# A minibinder against a DUF6795 domain

A glutamate stands out from a strand of this site, putting a negative charge between two patches of hydrophobic side chains. It belongs to the target, a DUF6795 domain-containing protein from Teredinibacter sp. KSP-S5-2. All structures here are computed, and every binding outcome is a prediction drawn from their interfaces rather than a measurement.

Target sequence: MSMLFPKKVCLFSGFTGQITFEGKPLPNVRVKRSYSFENKHTEEETTTDDQGYFTFESAWAKTRAPFIAQFVVEQHIYVYYQETEYQVWSAGKLLENEFGEFGEGVERLKSFSCELTEEIRSLRLRPGLALTNCRWE

Starting binder, 94 residues: MDIEIVIFTEEIENGLLIVVFVFGPEDFNVEDLKKKISDSDIYVSSIAASDDIAMIFIRIKSKNPKELEKGKKKVKKILKKFKKKVKKKLKKKQ

The binder meets the target mainly through four strands. Every edit is made in the binder, and each variant is compared with the template, the best design so far. The starting binder remains the template until a replacement is named.

## Strands 3 and 4

A49→K, on strand 3, is predicted to diminish binding. The alanine only grazes target I120 and L131, yet the model cannot place the lysine variant reliably. Such light contact does not explain the loss.

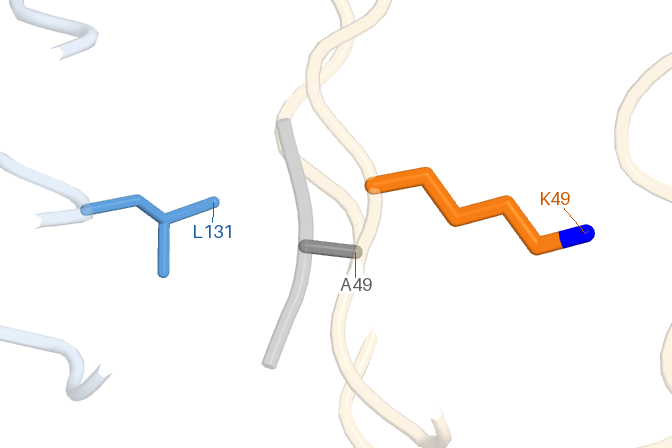
A49→K near target L131, with the old side chain gray, the new one orange and target residues blue. Here and below, any dashes link polar atoms that lie close in one sampled model; only those that persist from model to model count as bonds in the text.

Next door, A48→Y is expected to hurt. The alanine's methyl group rests against target L131, and the tyrosine variant has no dependable docking. The ring may need more room than this spot offers.

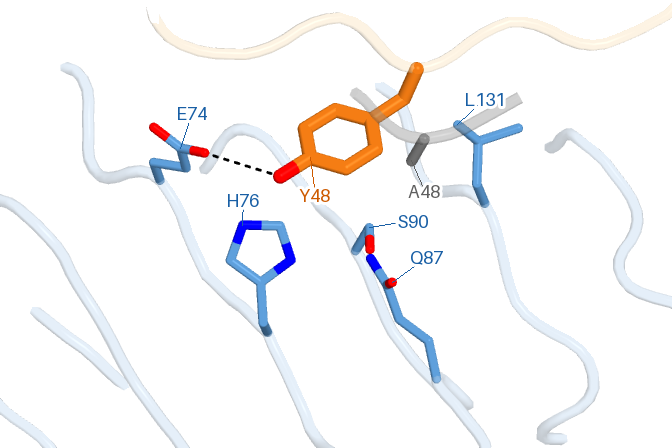
A48→Y with target E74, H76, Q87, S90 and L131.

With A49→D and I53→Q together, the binder is less likely to bind, by the model, and its placement is uncertain. I53, on strand 4, lies against target S122, L129 and L131. Polar groups near these leucines are plausibly unwelcome, though either edit could be responsible.

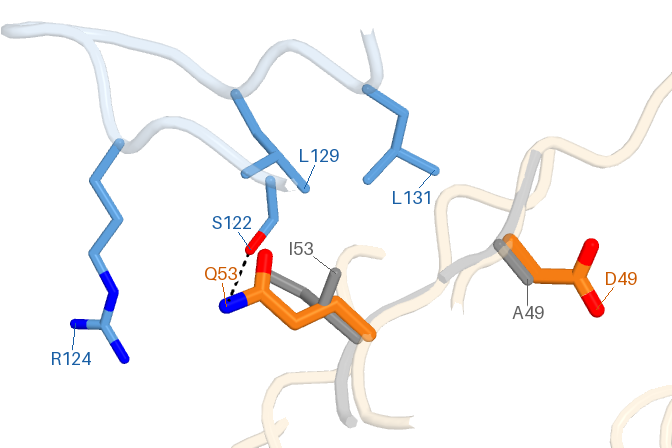
I53→Q and A49→D with target S122, R124, L129 and L131.

F57→W, also on strand 4, leaves predicted binding about the same. Tryptophan keeps the phenylalanine's contact with target E74 and also reaches A91. The larger ring fits without evident benefit, so the template keeps F57.

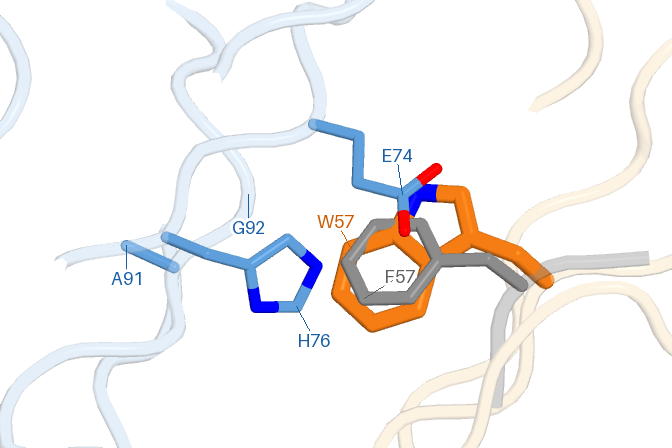
F57→W with target E74, H76, A91 and G92.

## The E74 region and the L129 patch

The pair I12→R and R59→Q is predicted to diminish binding. In the template, I12 on strand 1 leans on target E38 and N39, while R59 on strand 4 forms a salt bridge with target E74. Glutamine cannot supply that charge, and the new arginine evidently does not compensate. No clear binding mode emerges.

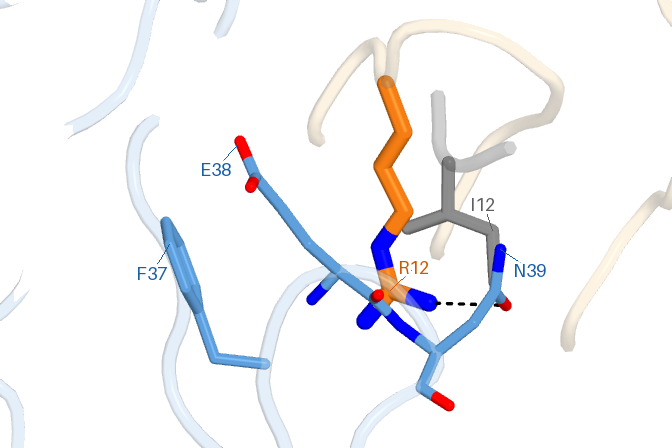
I12→R with target F37, E38 and N39.

I53→L is expected to hurt. Leucine is as hydrophobic as isoleucine, yet the fit against target S122, L129 and L131 gives way to an uncertain docking. Shape may matter here, since isoleucine branches closer to the backbone and suits strands well.

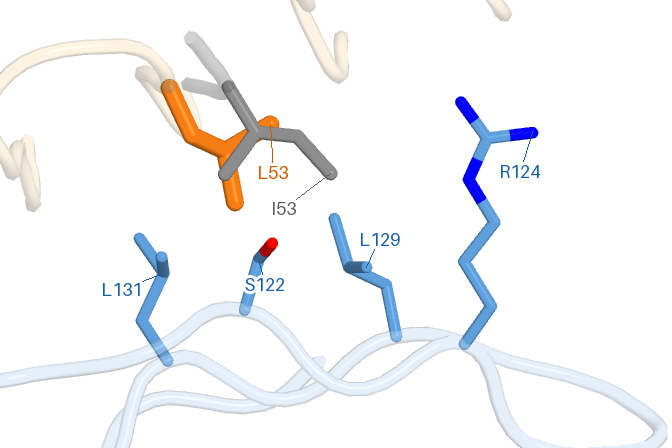
I53→L with target S122, R124, L129 and L131.

R59→E makes the binder less likely to bind, by the model. It puts an acid where arginine paired with target E74, probably turning attraction into repulsion, and the complex is left unresolved.

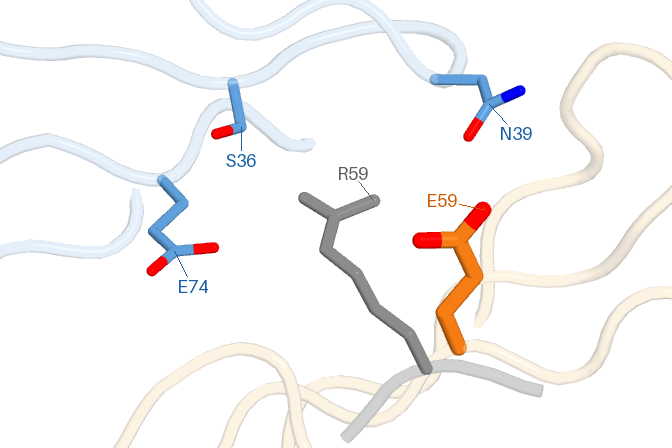
R59→E with target S36, N39 and E74.

R59→H is also predicted to diminish binding, with no trustworthy placement. Histidine is shorter than arginine and mostly uncharged at neutral pH, so it is probably a poor partner for target E74.

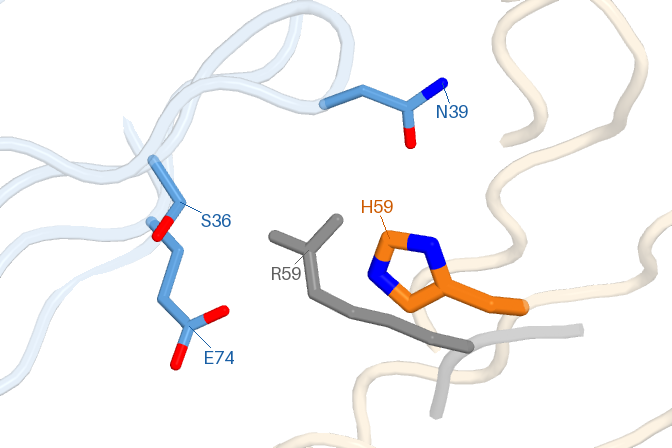
R59→H with target S36, N39 and E74.

R59→L is expected to hurt as well, and the docking is again uncertain. Leucine offers target E74 neither charge nor hydrogen bonds. Acidic, aromatic and aliphatic replacements all fare worse, which suggests that losing the arginine is the shared cause.

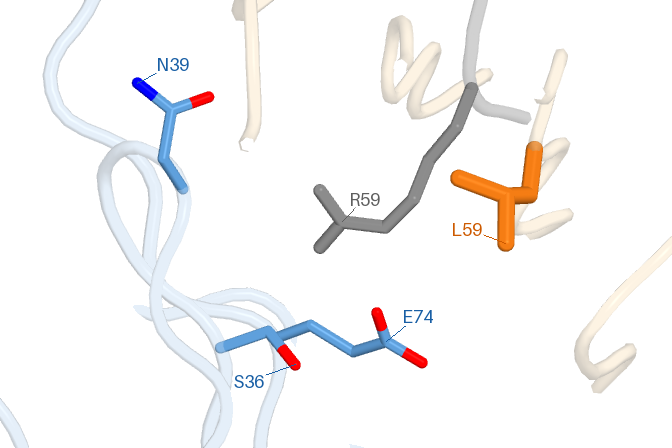
R59→L with target S36, N39 and E74.

Combining F23→L with R59→L yields a variant that is less likely to bind, by the model, and cannot be firmly positioned. F23, on strand 2, lies against target R124, where an aromatic face suits the flat, charged end of arginine. Because R59→L alone already lowers the prediction, the cost of removing this ring is unknown.

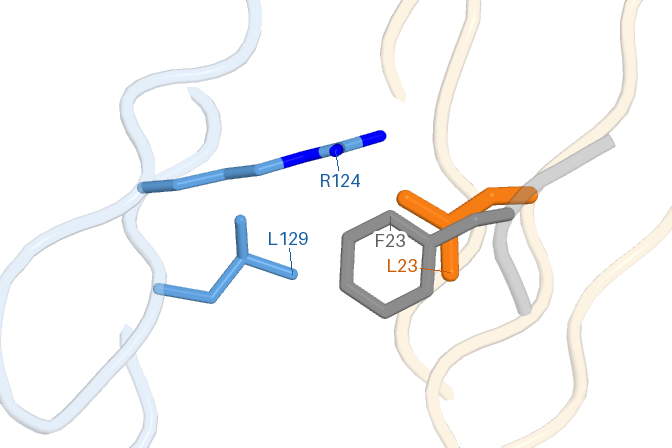
F23→L with target R124 and L129, the variant laid onto the earlier design's pose.

## Small side chains on strand 3 and their companions

T9→W with S46→E is predicted to diminish binding and leaves the arrangement in doubt. T9, on strand 1, bonds to target Q70 through its backbone, which tryptophan could in principle also do. S46, on strand 3, hydrogen-bonds to target E74 and H76. An acid beside E74 is the more obvious suspect, but the edits are not separated.

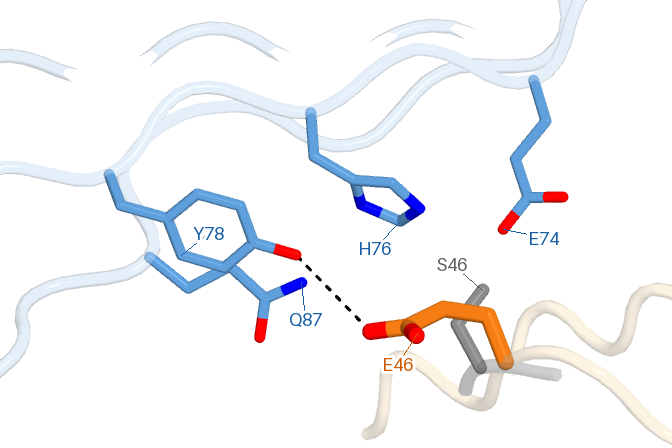
S46→E with target E74, H76, Y78 and Q87.

A49→P is expected to hurt, and gives no settled complex. The alanine has little contact with target I120 and L131 to lose. Proline, however, lacks a backbone NH and may distort strand 3.

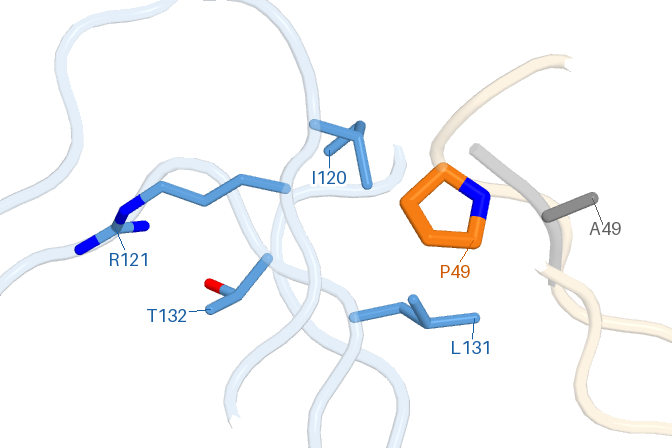
A49→P with target I120, R121, L131 and T132, the variant laid onto the earlier design's pose.

A variant carrying F23→Q and S45→Y is less likely to bind, by the model. It removes the ring beside target R124 and replaces a small strand 3 hydroxyl, bonded to target E74, with a bulky one. Either change could account for the unreliable docking.

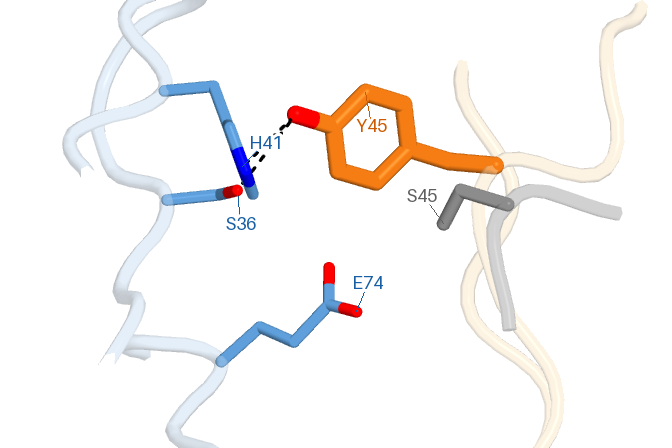
S45→Y with target S36, H41 and E74.

## Strand 1 and the flanks of the site

E10→G, on strand 1, makes little difference to predicted binding. The glutamate touches target F37 and hydrogen-bonds to the backbone of V72, whereas glycine only skims Q70 and V72. Binder L17 takes over from V19 against target V72, and the T9 bond to target Q70 disappears. Gains and losses across the interface appear to cancel, and the edit is not kept.

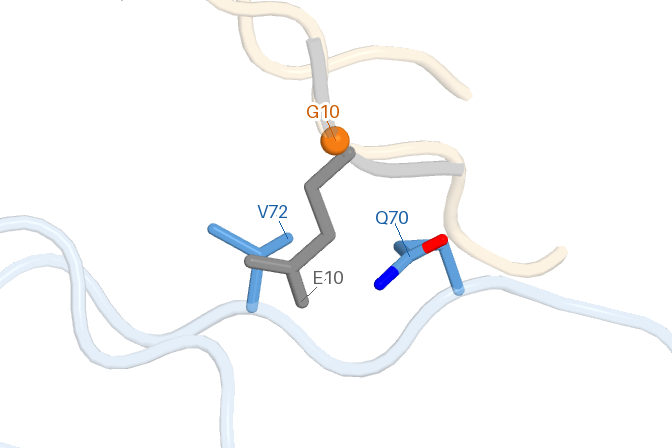
E10→G with target Q70 and V72, the old binder laid onto the new pose.

F8→M is predicted to diminish binding. This strand 1 phenylalanine sits against target L94, and the methionine variant finds no convincing fit. A flexible chain may cover the leucine less well than a rigid ring.

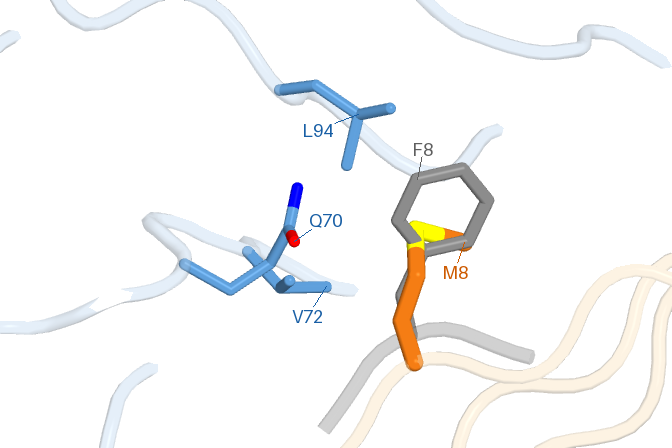
F8→M with target Q70, V72 and L94.

S50→M together with A54→V is expected to hurt. S50, on strand 3, contacts target I120, while A54, on strand 4, just brushes target L131. Both edits add bulk, so crowding could explain the uncertain placement, though neither is tested alone.

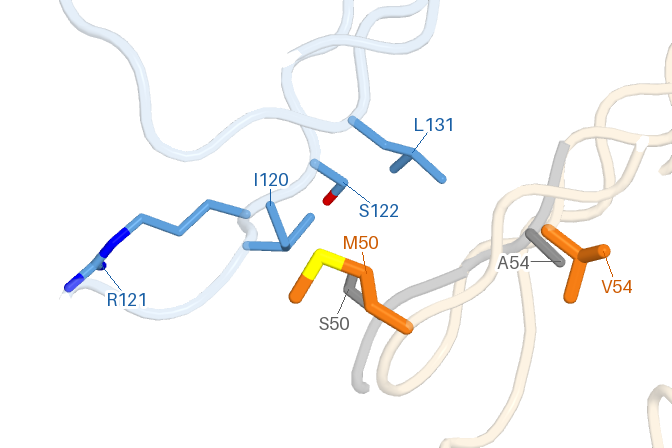
S50→M and A54→V with target I120, R121, S122 and L131.

E10→Q with V19→L is predicted to boost binding by a large margin, and this variant becomes the template. Q10 leaves target F37, lies against Q70 and V72, and hydrogen-bonds to the backbone of Q70 instead of V72. On strand 2, L19 makes only faint contact with target V72, G92 and L94, while binder L17 takes up the contact with V72. Binder R59 gains a hydrogen bond to the backbone of target E38. In exchange, binder T9, I12 and I53 lose contacts with target Q70, N39 and L131, respectively.

Glutamine's amide can donate hydrogen bonds, which may help settle this edge. Removing the charge seems insufficient by itself, since glycine does that without benefit. Neither edit can be credited alone.

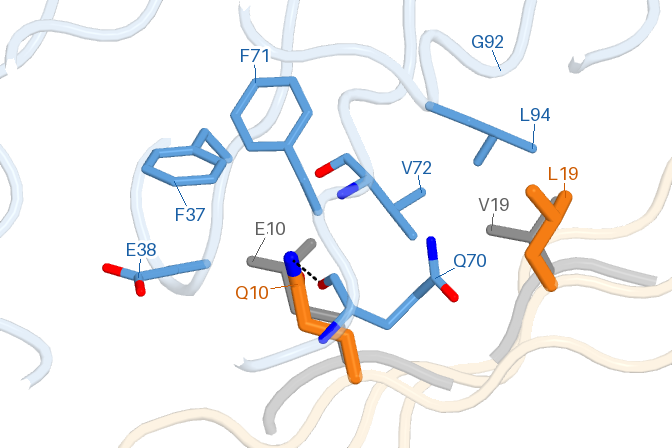
E10→Q and V19→L with target F37, E38, Q70, F71, V72, G92 and L94.

On this template, F23→Y with R59→N is far less likely to bind, by the model. Tyrosine keeps the ring against target R124. The short asparagine loses both the salt bridge to target E74 and the bond to the E38 backbone, and only just reaches N39. Binder E13 also loses its backbone bond to target N39, though binder I12 regains contact there. The missing arginine is the likelier cause, in line with the single edits at position 59. Neither edit is kept.

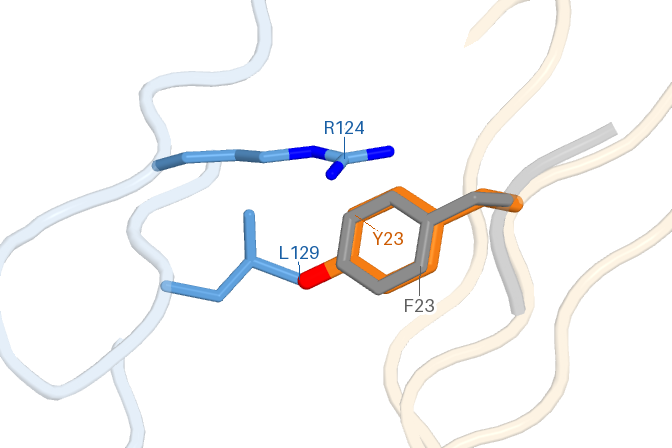
F23→Y with target R124 and L129.

A49→K, now made alongside Q10 and L19, is expected to help and joins the template. Lysine, like alanine, makes only marginal contact with target L131, so the contacts do not explain the gain. The same edit lowers the prediction for the starting binder, so its effect appears to depend on the rest of the design.

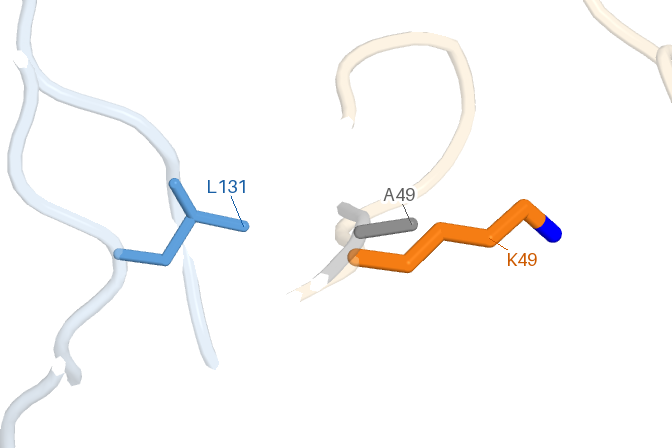
A49→K beside target L131.

## What the target wants

The best design carries E10→Q, V19→L and A49→K. By the model, it is far more likely to bind than the starting binder, and its interface is predicted with confidence.

Final binder: MDIEIVIFTQEIENGLLILVFVFGPEDFNVEDLKKKISDSDIYVSSIAKSDDIAMIFIRIKSKNPKELEKGKKKVKKILKKFKKKVKKKLKKKQ

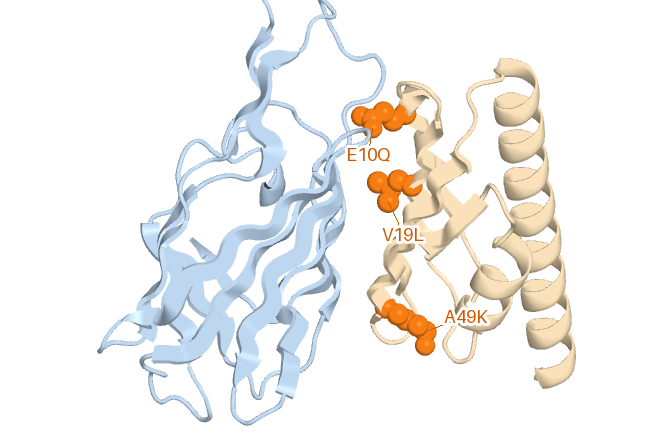
The final complex, with the target pale blue, the binder pale orange and side chains that differ from the start as orange spheres.

The predictions favor a binder that surrounds target E74 with complementary groups: a long, positive arginine at position 59, small hydroxyls at 45 and 46, and an aromatic ring at 57, either phenylalanine or tryptophan. The arginine has the strongest support, while the serines are changed only alongside other edits.

Around target L129 and L131, the favored binder side chains are hydrophobic, with a small alanine at 48 and isoleucine at 53. Binder F21 and M55 also cover this patch but are never varied, and F23 lays a ring against target R124. At the other flank, the predictions favor phenylalanine at 8 against target L94, and glutamine at 10 beside target Q70 and V72, paired with leucine at 19. Lysine at 49 is favored only with that pair in place.

The changes to avoid, by the model, are replacing R59, putting a large ring at 48 or proline in strand 3, and probably adding acids near target E74. Even the mild-looking I53→L and F8→M are expected to hurt, so hydrophobic character seems to need the matching shape.